Mutating a minibinder against a DUF4296 domain-containing protein

The target is a DUF4296 domain-containing protein from Cytophagales, and the sequence used here may be a single domain of it. The site is helical, with a hydrophobic stretch bordered by many charged side chains.

Target sequence: MKKLFLLAVSCLFFTCGSKEELPEGLLSESEMIDIMIDIRVAEGKVTHLLLKPDSAKQVFKIMEKRIFEEHDVDTVAYKSSYQYYLLHPEKASVIFSATLDSLNVMKERVTNQR

Starting binder, 86 residues: SEFREGVSDIELGNAVRSTRLMLKAVKLNYKMSRLIGSDEATEEQKASYRKAIEANIATLKEADKDPNADDSLIAAIEASEAVLAQ

Predicted structure:
């Protein structure tokens, strides 16, 4: 086993573990994607229920709260992070693209399973 | 998440549609913000993107009208309006 191979593996671990600096208390892009997939699915479910607007808001808020509990995320932290990323459109584009890709994969699987 | 289990094709179609509209808003805002900062951007390019952003805001407002008032859609509209104000 060559020293050069061990050094290359070591560098990959260091570089792969780095996160961009974020304002204190904000979620990473990867955390935002994971949560956003669930939130978009929940919105899609509520839309399909064809509820009156006030009822739809109430049902969606219940689902959203359960999603945040499941991810162990504070509501304020998610909403603050969302506003931050919207002000940084290049980062928001990465988050929304990855979310959309995951939703399309899920839809393809459901469509093919009948 | 529990909401992914048993999710239907229609429900995922709704999720994809709203996410695609939000992504379009973000991409338009990004391109417009770069044009505002560019010495080489023409007024025709800027006008074209302003018109595209305005059209997408109208589409987002229509999507938010009948379903739940989703904060994420409202925030995307507000971000696009802020870009237009520049």
């Amino acid at each position: 086993m060559k020293k050069l191979f061990l050094l290359a593996v070591s560098c990959l671990f260091f570089t792969c573990g780095s996160k961009e600096e974020l304002p204190e208390g904000l979620l990473s892009e990867s955390e935002m994607i994971d949560i956003m997939i669930d939130i978009r699915v929940a919105e899609g479910k509520v839309t399909h229920l064809l509820l009156k607007p006030d009822s739809a808001k109430q049902v969606f808020k219940i689902m959203e709260k359960r999603i945040f509990e499941e991810h162990d995320v504070d509501t304020v932290a998610y909403k603050s992070s969302y506003q931050y990323y919207l002000l940084h459109p290049e980062k928001a584009s990465v988050i929304f693209s990855a979310t959309l890709d995951s939703l399309n994969v899920m839809k393809e699987r459901v469509t093919n399973q009948r | 998440s529990e909401f992914r289990e048993g999710v239907s094709d229609i429900e995922l179609g709704n999720a994809v549609r709203s996410t695609r509209l939000m992504l379009k808003a973000v991409k338009l805002n990004y391109k417009m913000s770069r044009l505002i900062g560019s010495d080489e951007a023409t007024e025709e390019q800027k006008a074209s993107y302003r018109k595209a952003i305005e059209a997408n805001i109208a589409t987002l407002k229509e999507a938010d009208k009948d379903p739940n008032a989703d904060d994420s859609l409202i925030a995307a509209i507000e971000a696009s309006e802020a870009v237009l104000a520049q």

The structures and binding outcomes that follow are all computed predictions, with nothing measured. At the start, the binder's first helix lies along target residues F96, L100 and L103, its N-terminal loop reaches target D38, K45 and R66, and its third helix meets target R40 and Y82. Each design is made from, and compared with, the best so far, which I call the working design.

1. F3L in the N-terminal loop, together with N68I in the loop before the third helix, leaves the modelled interface about as it was. Leucine still reaches target K45 and I67 but gives up the phenylalanine's contacts with M63 and R66 and its backbone hydrogen bond to K45. At position 68, isoleucine settles against target E43, which asparagine only grazed. A loss and a gain may cancel, or both may be minor. Neither mutation is kept.

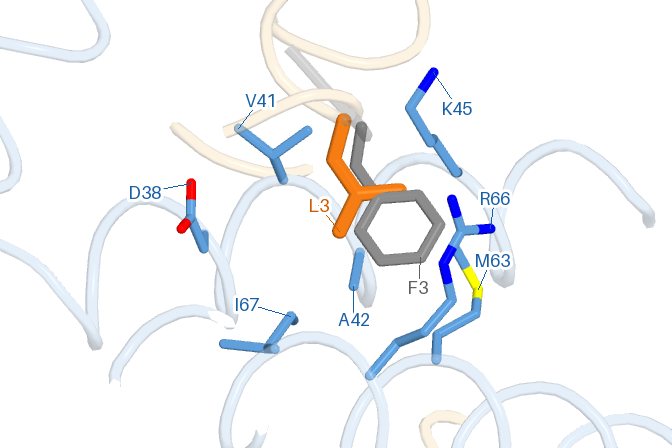
F3L near target K45, M63, R66 and I67, with the old side chain gray, the new one orange and target residues blue. These views use one predicted model apiece and draw its polar contacts as dashes; the text counts only contacts that most of the models share.

2. With D9E and N14H, both in the first helix, predicted binding is essentially unchanged. The longer acid at position 9 moves its salt bridge from target K107 to R114. Histidine replaces a hydrogen bond to the backbone of target G44 with one to T47, and also touches E43 and H48. These look like even exchanges of polar partners, and the starting design stays.

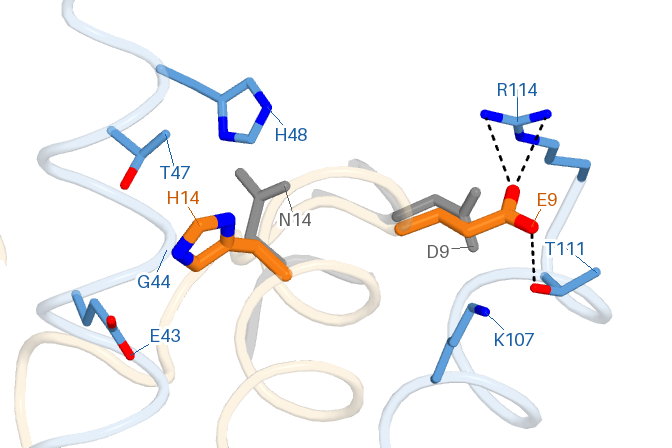
D9E and N14H with target E43, G44, T47, H48, K107, T111 and R114.

3. The pair E2L, at the N-terminus, and K27E, in the first helix, makes no real difference to the modelled interaction. Leucine cannot form the salt bridge to target R66, but it lies against R66 and E70, and its backbone hydrogen-bonds to E70. Position 27 only brushes the target with either charge, which probably explains why the reversal is tolerated. Both are dropped.

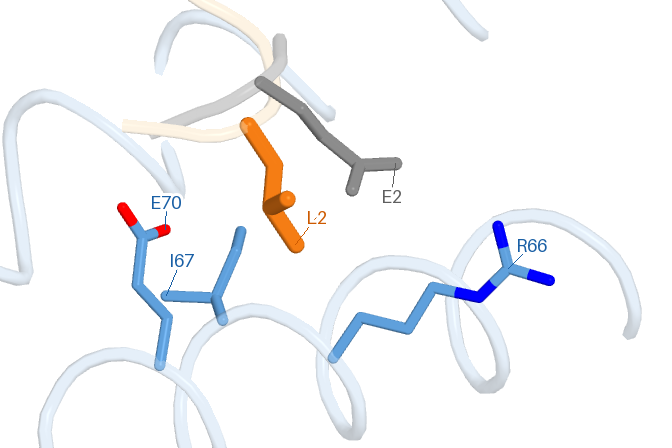
E2L beside target R66, I67 and E70.

4. D9Q on its own gives an equivalent predicted binder. The neutral amide stays against target K107 but loses both the salt bridge to it and the hydrogen bond to T111. Meanwhile binder R4 gains a salt bridge to target D34. The charge at position 9 seems dispensable, though that gain could mask a cost. The working design is unchanged.

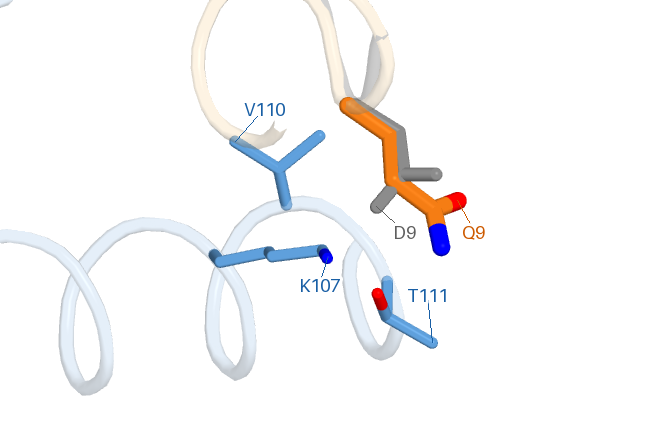
D9Q with target K107, V110 and T111.

5. Combining D9H with L12N, a turn further along the helix, also leaves the modelled interface level. Histidine keeps only the contact with target K107. Asparagine gives up the leucine's hydrophobic contacts with target M106 and V110 and hydrogen-bonds to the backbone of L103. I would expect a penalty for that exchange, and the contacts do not explain its absence. Neither is carried forward.

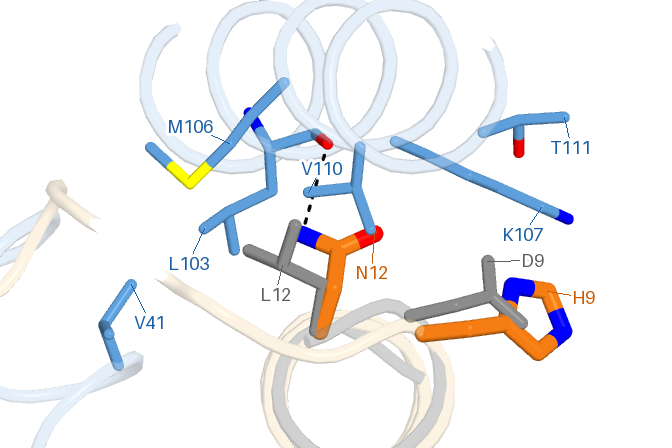
L12N and D9H near target L103, M106, K107, V110 and T111.

6. V16Y, midway along the first helix, has no appreciable effect on predicted binding. Valine touches target L100, L103 and N104, whereas tyrosine keeps L100 and N104 but loses L103. There appears to be room for a ring, with no new partner to reward it, and valine stays.

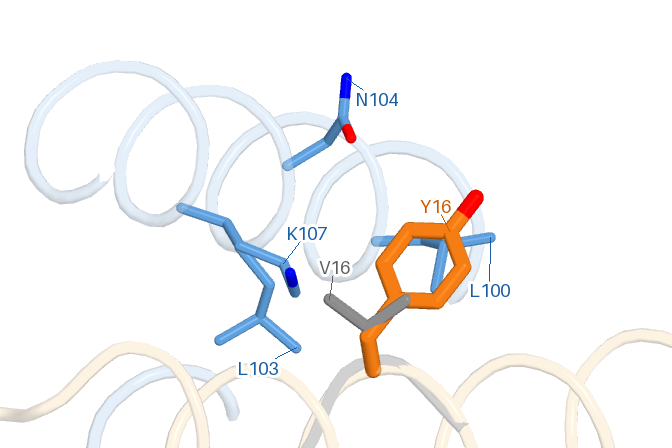
V16Y among target L100, L103, N104 and K107.

7. The modelled interaction holds steady with the loop mutation N68H. Asparagine is barely in reach of the target, while histidine rests against target E43 and T47 and hydrogen-bonds to both. Polar bonds at an exposed edge often do little more than replace bonds to water, which may be the case here. The mutation is not kept.

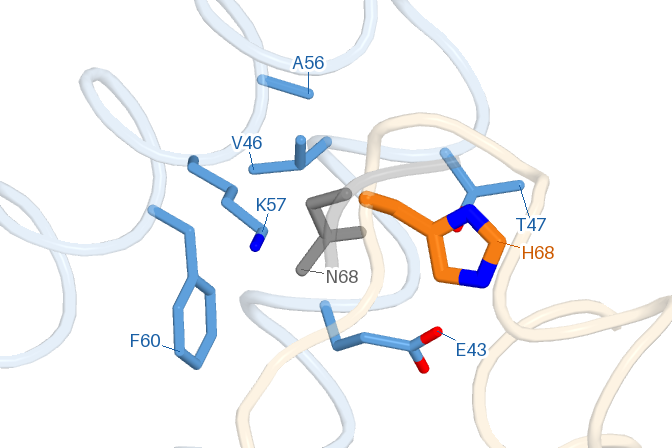
N68H near target E43, T47 and A56.

8. S18K in the first helix and K61I in the second together give a better predicted binder. Serine hydrogen-bonded to target R40 and E43; lysine forms a salt bridge with E43. Position 61 has no steady target contact before or after, and binder N29 newly touches target P89. The salt bridge is an attractive explanation, but isoleucine could act indirectly through the binder's fold, so neither mutation can take the credit alone. Both enter the working design.

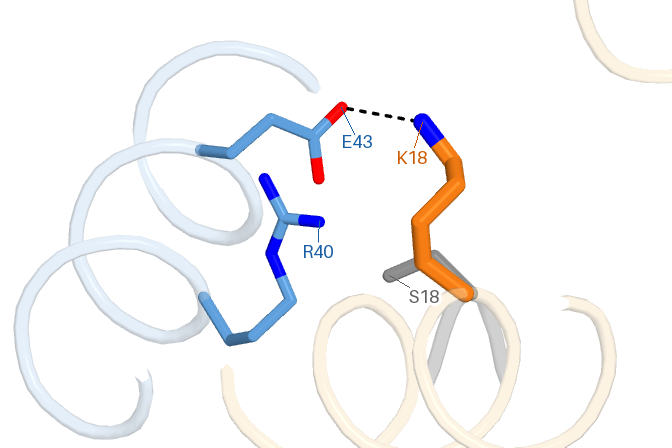
S18K facing target R40 and E43.

9. I10T, near the start of the first helix, neither strengthens nor weakens the modelled interaction. Both β-branched side chains lie against target H48, suggesting that this contact does not need the larger, more hydrophobic one. Isoleucine is retained.

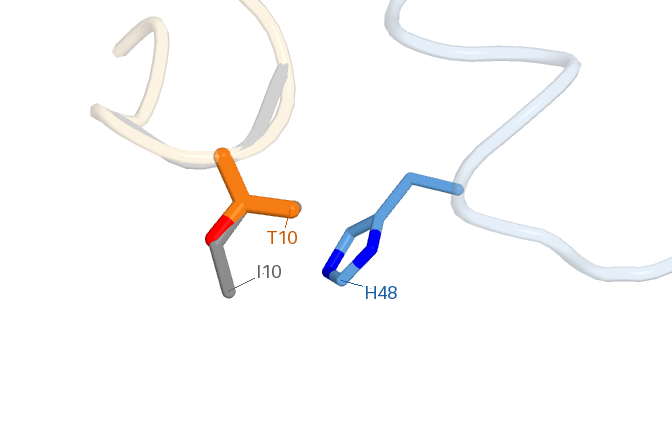
I10T against target H48.

10. Adding an acid to the first helix with G13D produces a comparable predicted binder. Glycine hardly reaches target K107, and aspartate forms a salt bridge with it. However, binder D9 loses its close packing with that lysine, and binder N14 loses its hydrogen bond to target G44 and its contact with T47. Those losses may offset the new bridge, and G13D is set aside.

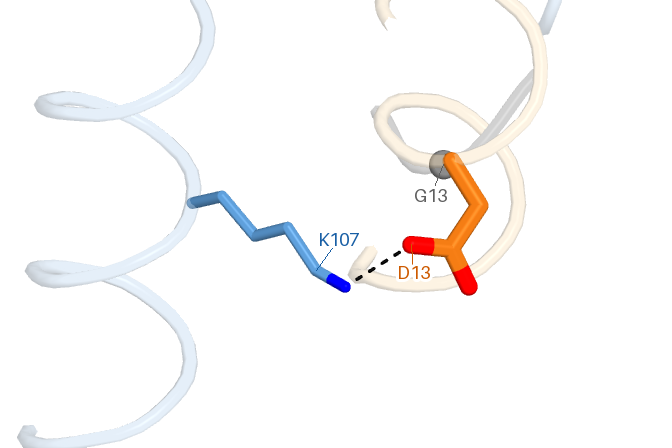
G13D next to target K107.

11. After L12F, the modelled interface is much the same. The ring keeps the leucine's contacts with target M106, K107 and V110 and extends to V41. Nearby, binder F3 shifts from target K45 and M63 toward D38 and E70. With asparagine also tolerated earlier, position 12 seems permissive about size and polarity. Leucine stays.

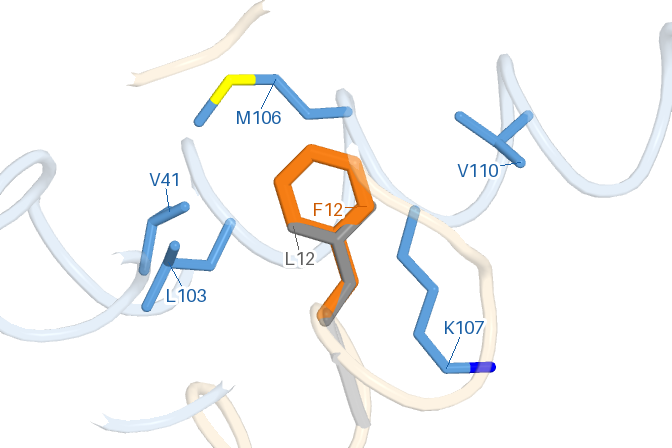
L12F among target V41, L103, M106, K107 and V110.

12. With E11Q and L23I, both in the first helix, the modelled interface deteriorates. Glutamine still touches target G44, K45 and H48 but cannot make the salt bridge to K45. Isoleucine keeps target F96 and trades S93 and S97 for L100; its β-branch is also less comfortable in a helix. Binder F3 shifts as it did with L12F, where there was no net cost. The lost charge, the altered packing or both could be responsible, and the pair is discarded.

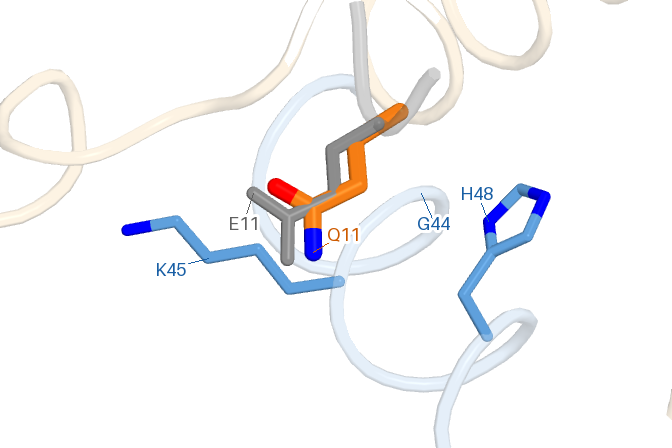
E11Q with target G44, K45 and H48.

13. V7Y in the N-terminal loop, paired with D9Q, yields a poorer predicted binder. Valine sat against target K45, but tyrosine only skims V41, K45 and V110, and binder F3 loses its packing against K45 too. Glutamine lacks the salt bridge to target K107, though here it keeps the bond to T111. Since D9Q alone was neutral in the starting design, I suspect the bulky tyrosine unsettles the loop, but it is never tested by itself. Neither is kept.

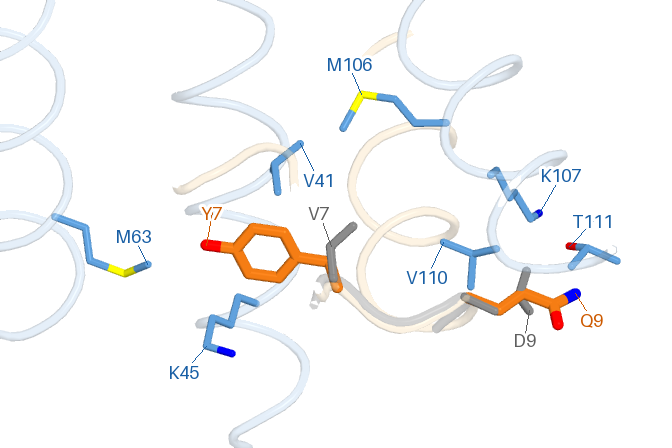
V7Y and D9Q near target V41, K45, K107, V110 and T111.

14. I10T returns alongside Y30W, at the far end of the first helix, and predicted binding barely moves. Threonine again touches target H48. Tryptophan covers target P89 and E90, as tyrosine did, and adds S93. As I10T was neutral alone, the larger ring seems to offer little, and the working design stands.

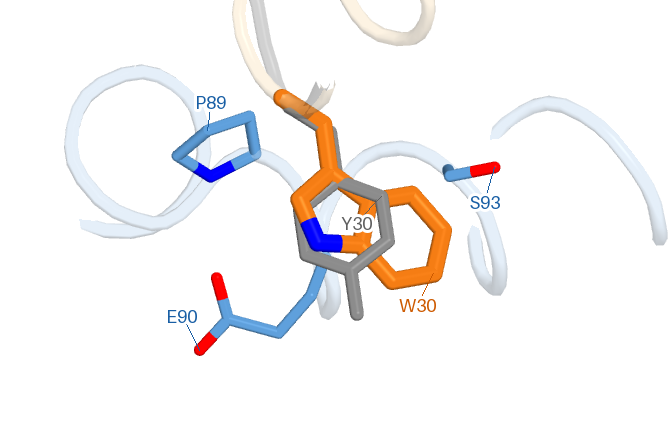
Y30W over target P89, E90 and S93.

15. The modelled interaction gets stronger with N29L, late in the first helix. Both side chains touch target P89, but leucine is a better chemical match for proline's nonpolar ring and favors a helix more than asparagine does. The second helix also engages further: binder I57 meets target L86, and the backbone of binder L60 hydrogen-bonds to target Y82. Leucine plausibly helps seat both helices on this patch, outweighing a few contacts lost at binder R4, D9 and V16. It joins the working design.

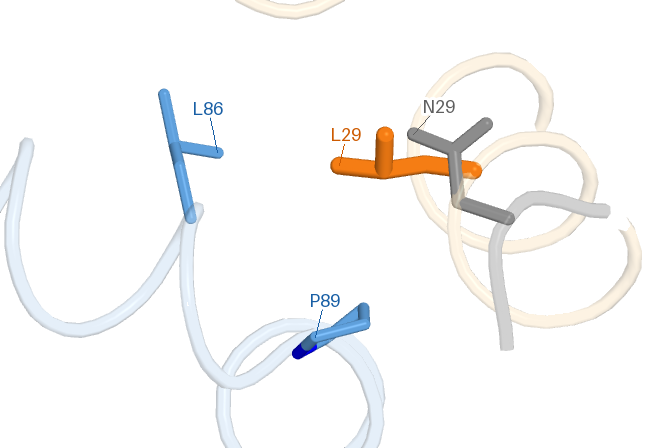
N29L beside target L86 and P89.

16. D66W, in the loop after the second helix, leaves the modelled interface no better and no worse. Aspartate touched target K57, and tryptophan lies against both K57 and target K61. Its neighbor, binder P67, loses contact with target A56 and K57, so the ring may gain surface at the proline's expense. Aspartate is retained.

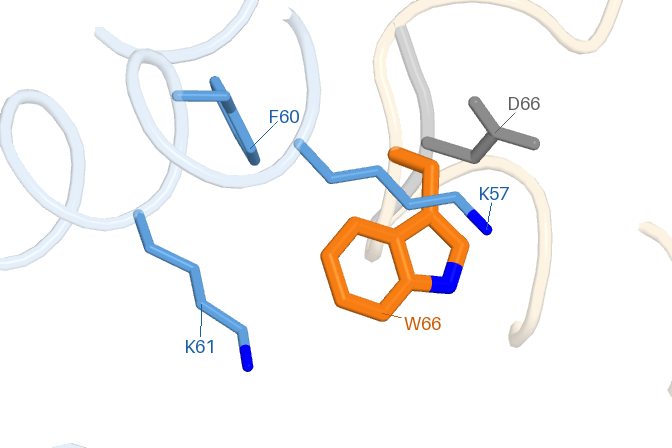
D66W near target K57, F60 and K61.

17. One residue along, P67W gives a similar predicted binder. Proline already nestles among target E43, V46, A56, K57 and F60. Tryptophan keeps these and adds T47, while binder D66 loses target K57. The extra bulk fits, but may be offset by giving up proline's restraint on the loop. It is not adopted.

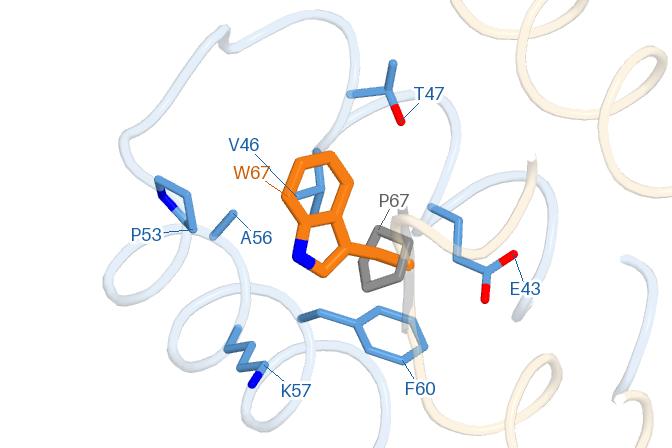
P67W among target E43, V46, T47, A56, K57 and F60.

18. E5D in the N-terminal loop and L60V in the second helix leave the modelled interaction at about the same strength. Either acid at position 5 only grazes target K45. Valine preserves the contact with target L86 and the backbone bond to Y82, which needs no particular side chain, and adds packing against Y82. Binder D64 gains a backbone hydrogen bond with target R40 but comes close to the like charge of target E64. Neither mutation is kept.

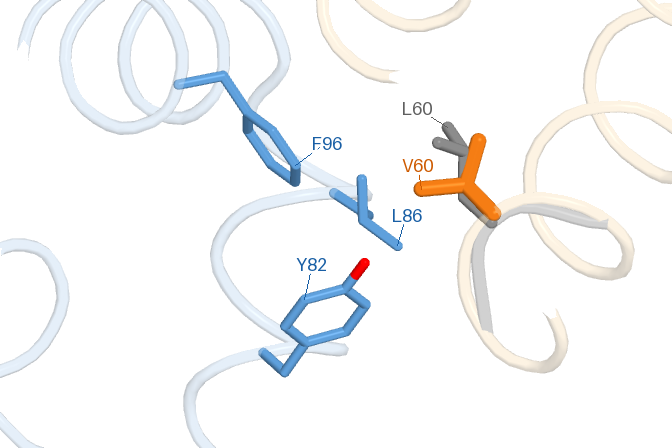
L60V with target Y82, L86 and F96.

19. S8G, just before the first helix, has little effect on predicted binding. Serine and glycine are both at the limit of contact with target V110. Binder E11 loses its salt bridge to target K45 without evident cost, a reason not to blame that bridge alone for design 12. Serine stays.

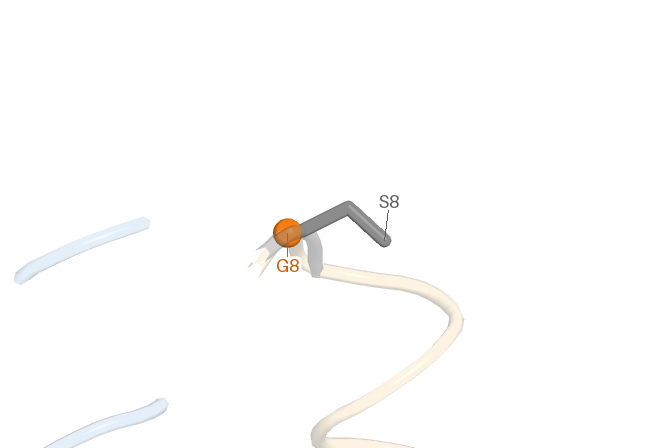
S8G, with no target residue close enough to be drawn.

The best design overall is design 15, carrying S18K, K61I and N29L. It is a far better predicted binder than the start, and its interface is modelled with confidence.

Final binder: SEFREGVSDIELGNAVRKTRLMLKAVKLLYKMSRLIGSDEATEEQKASYRKAIEANIATLIEADKDPNADDSLIAAIEASEAVLAQ

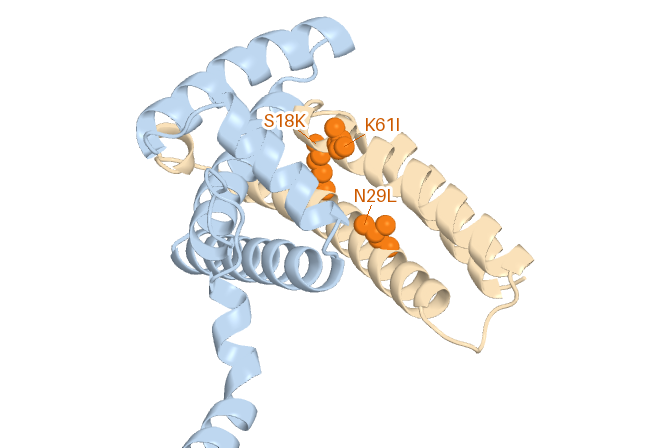
The final complex, with the target pale blue, the binder pale orange and the side chains that differ from the start as orange spheres.

The predictions favor a binder whose first helix covers the target's hydrophobic stretch, with binder A15, V16, T19, M22, L23 and V26 presenting largely nonpolar surface along target L103, L100 and F96. They favor leucine over asparagine at binder position 29, against target P89, the one gain traced to a single mutation. Lysine at 18, paired with target E43, and isoleucine at 61 are favored as a pair.

In the final model, the second helix and its following loop take over from the third helix. Binder I57, L60 and I61 supply aliphatic side chains to the patch of target Y82, Q83 and L86. Binder D64 pairs with target R40, and binder P67 sits against target V46, A56 and F60. At the other end, binder R4 pairs with target D38, while binder F3, V7 and E11 gather around target K45.

The combinations to avoid, by these predictions, are E11Q with L23I and V7Y with D9Q, so a compact residue at 7, an acid at 11 and leucine at 23 are the cautious choices. Position 9 accepts several polar side chains. Larger rings at 12, 16, 30, 66 and 67, and extra polar bonds from 13 and 68, are tolerated but bring no predicted gain.